Swapping Side Chains on a Minibinder for an XRE Family Regulator

The surface the binder covers is a mostly helical patch of the target, an XRE family transcriptional regulator from Enterococcus (the sequence may be one domain of it). The patch is largely greasy, rich in phenylalanine, isoleucine, leucine and methionine, with lysines and an asparagine among them. The binder is a 68-residue minibinder that meets it mainly with its third and fourth helices. Every structure and every effect below is computed, resting on how a structure prediction model rates the interface; nothing has been measured.

Target: MESNLIHSKLKMKGKNVEWLANEMTAYGQPISASTIYKKLKGEVVFKASDIKLISQLLDFNNEEIMTIFFSELVSKKTHISVERIVMNEKKY
Starting binder: MIDFDKYIDKILKNDNDLDAFREFLKEMKEQGEDDDEMYIFFRRVLKLILDDKELSSKALKIFLKNIN

Computed backbone of the complex, before any changes:
Amino acid sequence: MESNLIHSKLKMKGKNVEWLANEMTAYGQPISASTIYKKLKGEVVFKASDIKLISQLLDFNNEEIMTIFFSELVSKKTHISVERIVMNEKKY
Amino acid sequence: MIDFDKYIDKILKNDNDLDAFREFLKEMKEQGEDDDEMYIFFRRVLKLILDDKELSSKALKIFLKNIN
Repeated sequence: MESNLIHSKLKMKGKNVEWLANEMTAYGQPISASTIYKKLKGEVVFKASDIKLISQLLDFNNEEIMTIFFSELVSKKTHISVERIVMNEKKY
Repeated sequence: MIDFDKYIDKILKNDNDLDAFREFLKEMKEQGEDDDEMYIFFRRVLKLILDDKELSSKALKIFLKNIN
């Protein structure tokens, strides 16, 4: 996760993490600034609803969302066999 | 939990427009799966298509429209 992009976007808008927590709470997703700081450090995971609401509030496009919240998936990609990968990851 | 193998075959063969992905998300919602289960499914799909930035971006858009 590229948390520096979230910090940079907040700074560009003249806002801070406290503002983000207040806006998310006002939109019906209660959260403290402390919890957001923990999520930005990687100590707590972002939920799908967090990703959606933060992206709406900070005006992230899909490419920015992928870079910020899904960057960890890029480091492990393989194209050897998608069917083989699926079989090895199959869970009950 | 929905059988991922069924969706993988469809996605790999003919899903440039993500029709199978949309269908499976709809089925998950109809079966009462929550946003967290749909998120797990989305991440598994994303691992398979991440090399295609346009397809990955489209999948993200579809997923976000389907969660609350």

In the starting model, binder residues Y39, F42 and L46 on helix 3 pack on the target's F70. On helix 4, L60 packs on the target's N62, I65 and M66, while L64 packs on K52. I67, just past that helix, packs on A48 and K52. Each trial makes several swaps at once on the best design so far. Try to guess each answer before reading it.

1. Sort I8F, K61E, F63V and L64E, made together, into one of three bins: stronger binder, weaker binder, or no change. Weaker binder, by a wide predicted margin, so the starting design remains the best so far. I8, on helix 1, has no steady contact with the target. The other three sit on helix 4, where F63 packs on the target's A48, L64 packs on K52, and K61 just grazes N62. The variant's pose is too uncertain to show what the new side chains do. One plausible reason for the drop is that L64E puts a charge where a greasy side chain was, but the four swaps cannot be separated.

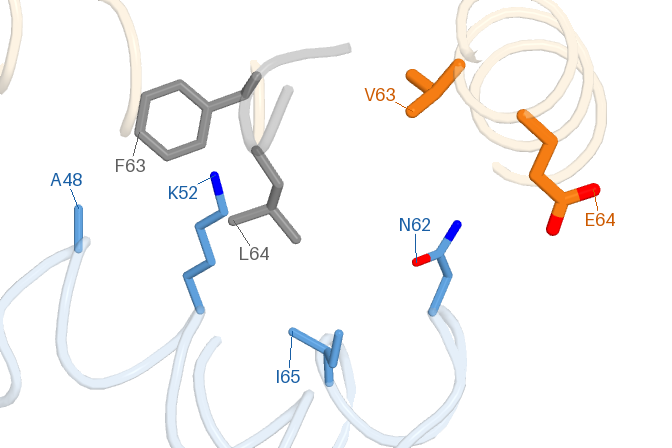
Close-up of L64E and F63V laid onto the earlier design's pose, with old side chains gray, new ones orange, and target residues A48, K52, N62 and I65 blue. These views use one predicted model apiece and draw its polar contacts as dashes; the text counts only contacts that most of the models share.

2. Should R43P, L48M, D51G and L60A together be considered a gain-of-binding variant? No, the set is predicted to lose a great deal of binding, and none of it is kept. On helix 3, R43 forms a salt bridge with the target's E72, while L48 has no steady contact. D51, in the loop after it, hydrogen-bonds to H79, and L60 on helix 4 packs on N62, I65 and M66. No trustworthy pose replaces these. Alanine at 60 is probably too small to fill leucine's place, though the other swaps may matter as much.

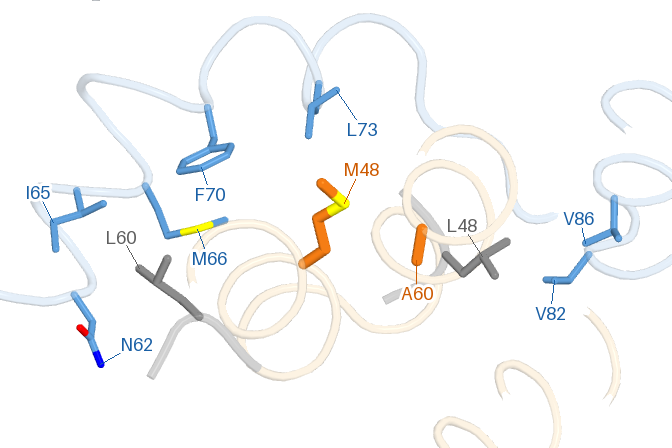
Close-up of L60A and L48M laid onto the earlier design's pose, near target residues N62, I65, M66, F70 and L73.

3. Tell me if F4L, F42T, L46E and F63N compromise binding. Yes, binding is badly compromised in the prediction, and the best design so far is unchanged. F4, on helix 1, has no steady contact. On helix 3, F42 packs on the target's F70, and L46 packs on M66, F70 and L73; on helix 4, F63 packs on A48. The new pose cannot be relied on. A likely contributor is L46E, which brings a negative charge to a greasy cluster.

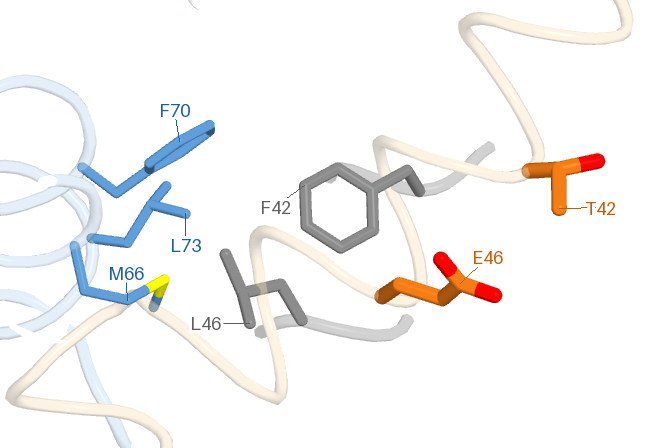
Close-up of L46E and F42T laid onto the earlier design's pose, near target residues M66, F70 and L73.

4. True or false: Y39L and K47A, both on helix 3, make the binder a weaker binder of the target. False; it is predicted to become a stronger one, and both swaps carry forward. L39 packs on the target's A48, I51 and F70, just as Y39 did. A47 only grazes L73 and V82, where the binder's lysine packed on L73. Nearby, binder D36 now packs on the target's K47 and its side chain hydrogen-bonds to the backbone of A48, while R43's side chain does the same to the backbone of F69. F63 loses its packing on A48. Leucine seems to suit this greasy spot as well as tyrosine, but the gain cannot be assigned to either swap.

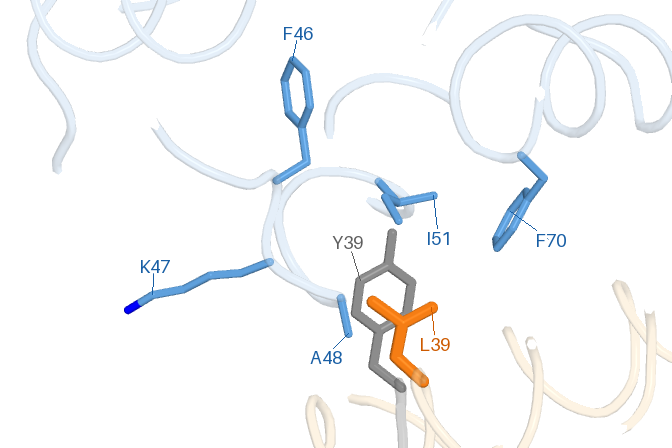
Close-up of Y39L, near target residues F46, K47, A48, I51 and F70.

5. Does the variant with F4Y, L60M and L64M still hold onto the target as well as before? Yes, just as well by prediction, but with no gain the swaps are not kept. On helix 4, M60 keeps leucine's contacts with the target's N62, I65 and M66 and adds F70. M64 keeps its packing on K52 and the hydrogen bond from its backbone, and adds I65. Position 4, on helix 1, touches nothing in either form. Methionine is greasy and close to leucine in size, which probably explains the easy exchange.

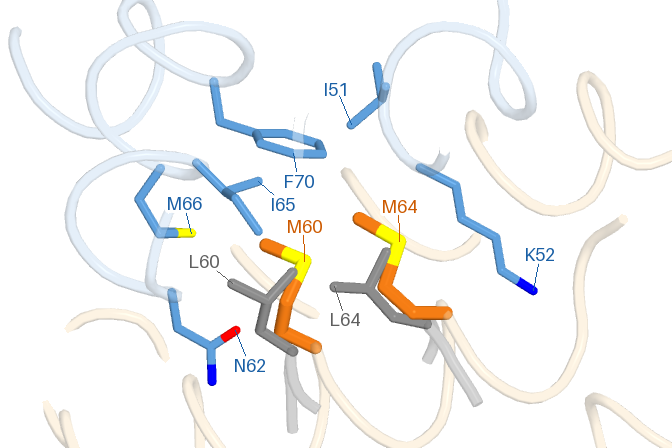
Close-up of L60M and L64M, near target residues I51, K52, N62, I65, M66 and F70.

6. With respect to the target, would you kindly let me know whether D36Y, F42Y, F63M and N68I are predicted to be an improvement on the best design so far? No, they are a long step backward, and all four are dropped. D36 and F42 sit on helix 3, where D36 packs on the target's K47 and bonds to the backbone of A48, and F42 packs on F70. F63, on helix 4, and N68, at the tail, make only light contact. The variant's own contacts are too uncertain to read. Tyrosine at 36 gives up the negative charge beside K47, one possible cause among four swaps.

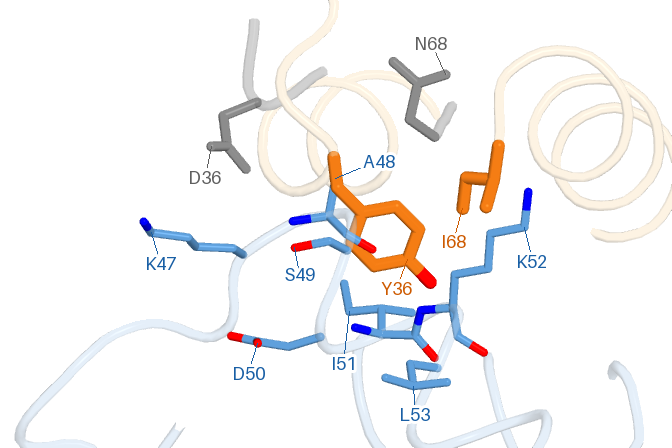
Close-up of D36Y and N68I laid onto the earlier design's pose, near target residues K47, A48, S49 and K52.

7. Sort D5E, L50I, S57M and L64N into one of three bins: stronger binder, weaker binder, or no change. Weaker binder, by a plain predicted margin, so the design from trial 4 still leads. In the loop after helix 3, I50 keeps the target's V74 but loses L73. On helix 4, M57 trades a hydrogen bond to N62 for packing on N62, E63 and M66, and N64 merely grazes K52, N62 and I65, without the backbone bond to K52. Position 5, on helix 1, is out of contact throughout. Asparagine's small polar side chain likely covers less greasy surface than leucine, though the swaps came together.

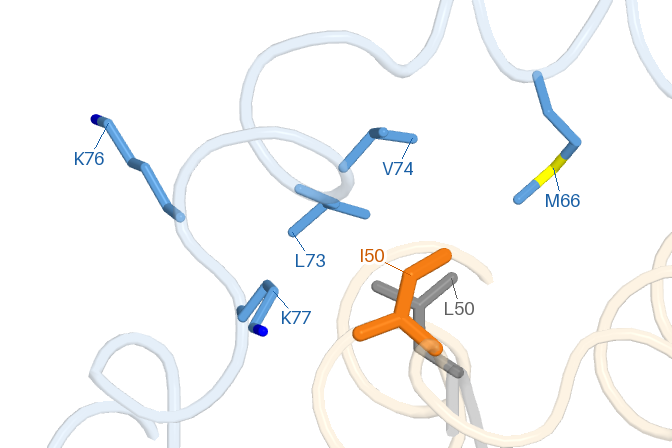
Close-up of L50I, near target residues M66, L73, V74, K76 and K77.

8. Should D36R, L39M, L46E and L48K, all on helix 3, be considered a gain-of-binding variant? No, the prediction is a large loss, and nothing is carried forward. Before the swaps, D36 packs on the target's K47 and bonds to the backbone of A48, L39 packs on A48, I51 and F70, L46 packs on M66, F70 and L73, and L48 grazes V82. No dependable pose shows what follows. Charge is the likeliest trouble, since R36 would bring a positive side chain toward K47 and E46 a negative one into greasy surroundings.

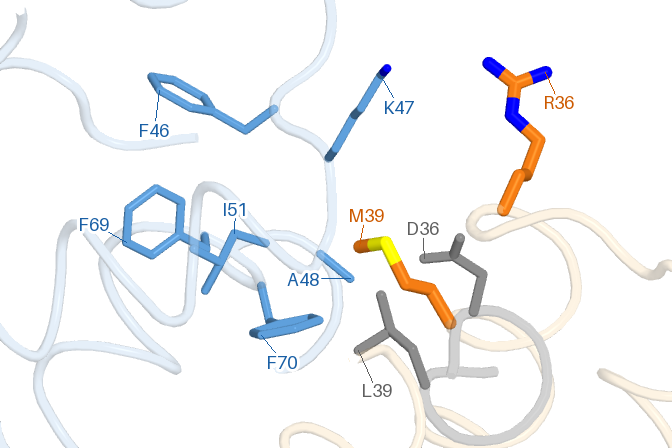
Close-up of L39M and D36R laid onto the earlier design's pose, near target residues K47, A48, I51, F69 and F70.

9. Tell me if E33L, S56E, L64F and N68Q compromise binding. They don't; they are predicted to strengthen it, and all four are kept. On helix 4, F64 still packs on the target's K52 and bonds to it through its backbone, and now packs on I51 too. E56 lightly touches M66, Q68 at the tail grazes S49 and K52 as N68 did, and L33, in a loop, touches nothing. The pose shifts, costing L39 its contact with I51, L50 its contact with L73, and L60 its contact with I65. The larger aromatic ring at 64 may help by covering more greasy surface, but no trial isolates it.

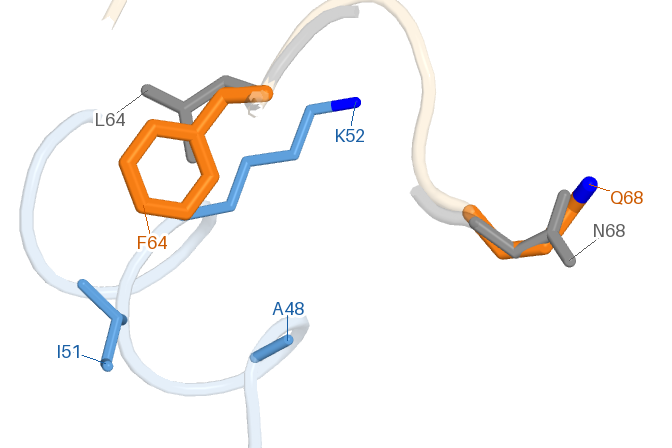
Close-up of L64F and N68Q, with the old binder laid onto the new pose, near target residues A48, I51 and K52.

10. True or false: L39F, R43S, S57T and F64K make the binder a weaker binder of the target. True, it is predicted to become far weaker, and the swaps are discarded. On helix 3, L39 packs on the target's A48 and F70, and R43 packs on F70 while its side chain bonds to the backbone of F69. On helix 4, S57 hydrogen-bonds to N62 and F64 packs on I51 and K52. The variant's pose is unreliable. F64K would replace a greasy ring with a positive charge near K52, a plausible but unproven cause.

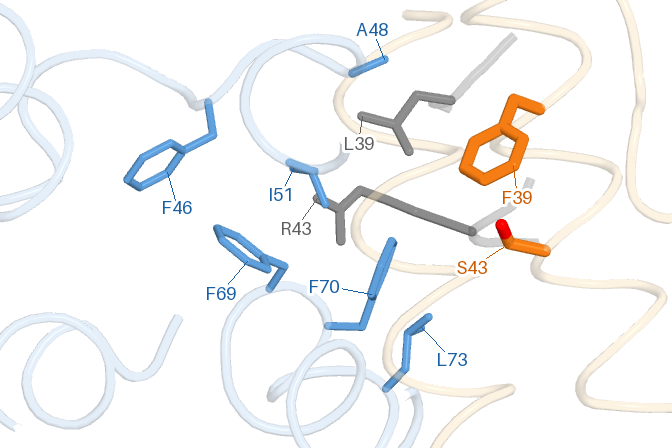
Close-up of L39F and R43S laid onto the earlier design's pose, near target residues A48, I51, F69, F70 and L73.

11. Does the variant with D35I, I49Q and E56M still hold onto the target as well as before? No, it is predicted to hold on far less well, and the best design so far stands. The earlier contacts are thin: D35 on helix 3 grazes the target's A48, E56 on helix 4 grazes M66, and I49, in the loop between, has no steady contact. Those contacts do not explain so large a drop, and the new pose is too uncertain to help.

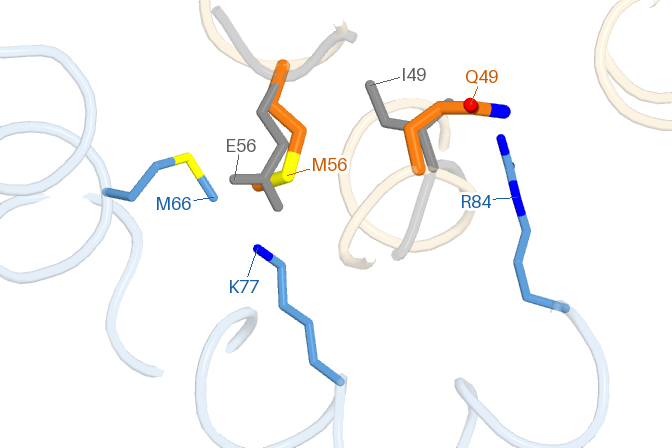
Close-up of E56M and I49Q laid onto the earlier design's pose, near target residues M66, K77 and R84.

12. Would you kindly say whether E30K, E37D, A59L and K65S are predicted to be an improvement on the best design so far? Yes, a plain improvement, and all four carry forward. Yet none of these positions, spread over helices 2, 3 and 4, steadily touches the target before or after. The changes appear elsewhere: the backbones of L46 and I49 now hydrogen-bond to the target's K77, and S57 packs on N62, while F42 loses F70. Why these swaps should bring that about is not clear from the contacts.

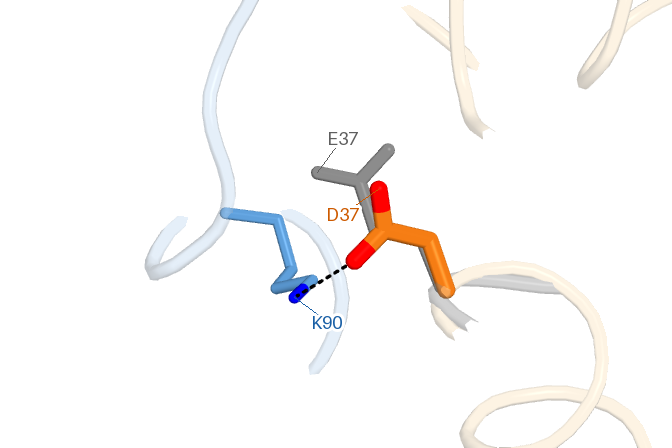
Close-up of E37D, with the old binder laid onto the new pose, near target residue K90.

13. Sort I2F, L50P and Q68N into one of three bins: stronger binder, weaker binder, or no change. Weaker binder, by a plain predicted margin, so the design from trial 12 remains the best so far. F2, near the start of the chain, and P50, in the loop after helix 3, have no steady contact, as before. N68 grazes the target's S49 and K52. The pose shifts: L39 packs on I51, F42 on F70 and R43 on L73, but I49 loses its backbone bond to K77 and S57 its packing on N62. With contacts both won and lost, the cause stays open.

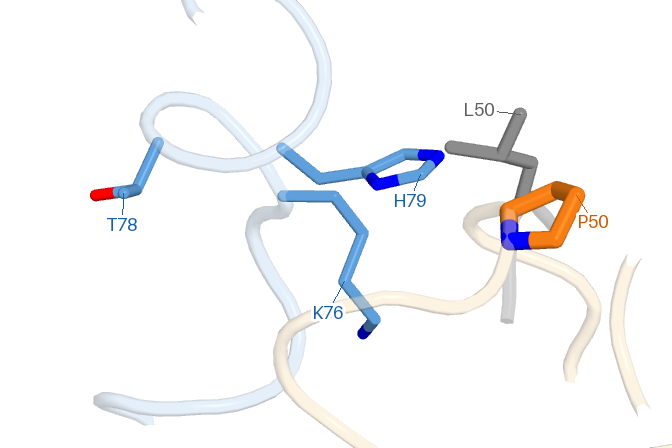
Close-up of L50P, near target residues K76, T78 and H79.

14. Should I8F, F41Q, R44I and Q68I be considered a gain-of-binding variant? No, predicted binding is neutral, and the swaps are set aside. On helix 3, I44 newly packs on the target's V86, while Q41 touches nothing, like F8 on helix 1. I68 grazes S49 and K52. In a shifted pose, F64 adds packing on F70, and S57 bonds to N62 through its backbone instead of its side chain. The backbone bonds from L46 and I49 to K77 disappear. Extra greasy contact may roughly offset those lost bonds.

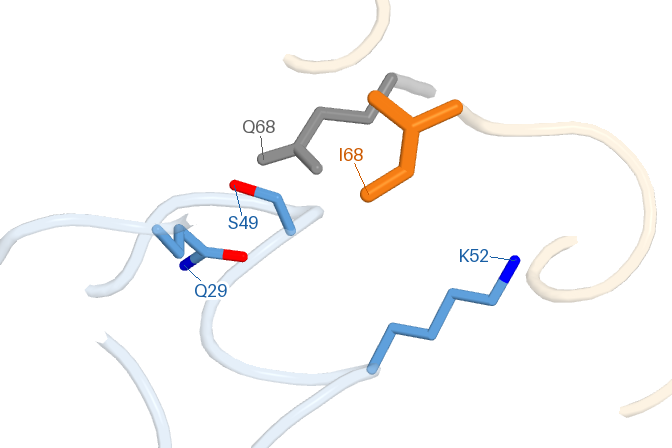
Close-up of Q68I, near target residues Q29, S49 and K52.

15. Tell me if I8R, K53Y, E56V and Q68T compromise binding. No, binding is predicted to stay about the same, and the best design so far is unchanged. On helix 4, Y53 packs on the target's E63, and V56 packs on M66, where E56 had lightly touched M66 and K77. T68 grazes K52, and R8 on helix 1 touches nothing. The pose shifts, so L50 regains L73, but L46 and I49 lose their backbone bonds to K77 and S57 its side-chain bond to N62. Valine gives up a charge that could pair with K77 but offers M66 a greasy partner, perhaps an even trade.

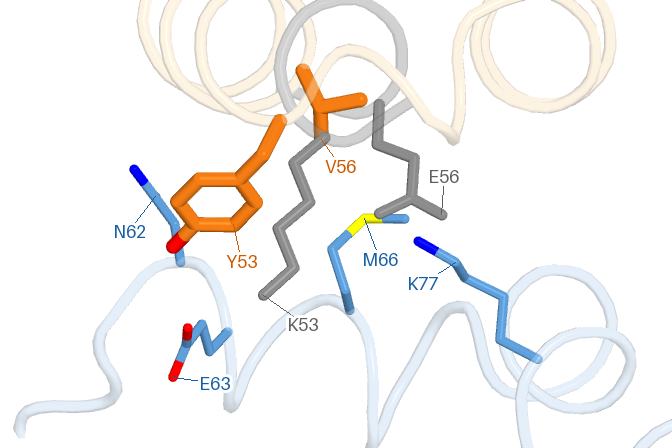
Close-up of E56V and K53Y, near target residues N62, E63, M66 and K77.

16. True or false: L18A, F41V and K61D make the binder a weaker binder of the target. False; it is predicted to become a stronger one, by a plain margin, and all three swaps are kept. On helix 4, D61 hydrogen-bonds to the target's N62, where K61 had no steady contact. S57 adds a backbone bond to the same asparagine, and L60 packs on F70. A18 on helix 2 and V41 on helix 3 touch nothing. A short polar side chain at 61 appears to suit N62, though the other two swaps may share in the gain.

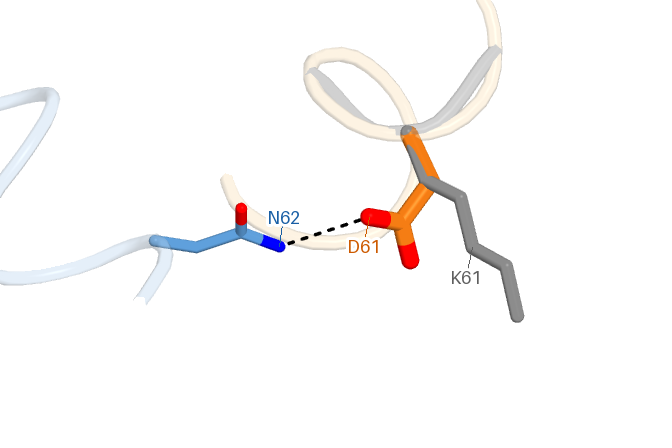
Close-up of K61D, near target residue N62.

The design from trial 16 is the best overall, and it is predicted to bind far better than the start.

Final binder: MIDFDKYIDKILKNDNDADAFREFLKEMKKQGLDDDDMLIVFRRVLALILDDKELESKLLDIFFSNIQ

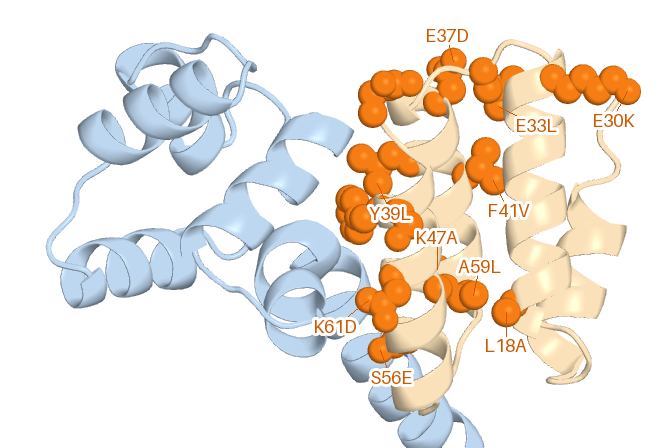
The whole final complex, with the target pale blue, the binder pale orange, and the side chains that differ from the start shown as orange spheres.

What does this target want from a binder? The predictions favor greasy side chains over its greasy patch. Leucine serves at 39, against A48 and F70, and at 46, against M66, F70 and L73; both sets carrying L46E fared far worse. Position 60 takes leucine or methionine, while alanine appeared only in a set that failed badly. At 64, phenylalanine packs on I51 and K52; leucine and methionine also serve, but every set bringing in a charged or polar residue there lost ground.

Around that core, the predictions favor polar partners where the target offers polar groups. An acidic D36 sits well beside K47, and R43 reaches the backbone of F69; every set that changed either one fell far behind. S57 and D61 both bond to N62. E56 forms a salt bridge with K77 in the final model, though valine there came with no net loss.

What to avoid, then, is charge in the greasy core, a positive side chain near K47 or K52, and undersized residues where leucine fills space. F63 also deserves caution: all three sets that changed it fell sharply, even though its contact with the target is slight or absent after trial 4. Because swaps always came in groups, these are leanings rather than proofs. Trial 12 adds a last lesson: residues that never touch the target can still matter to the prediction.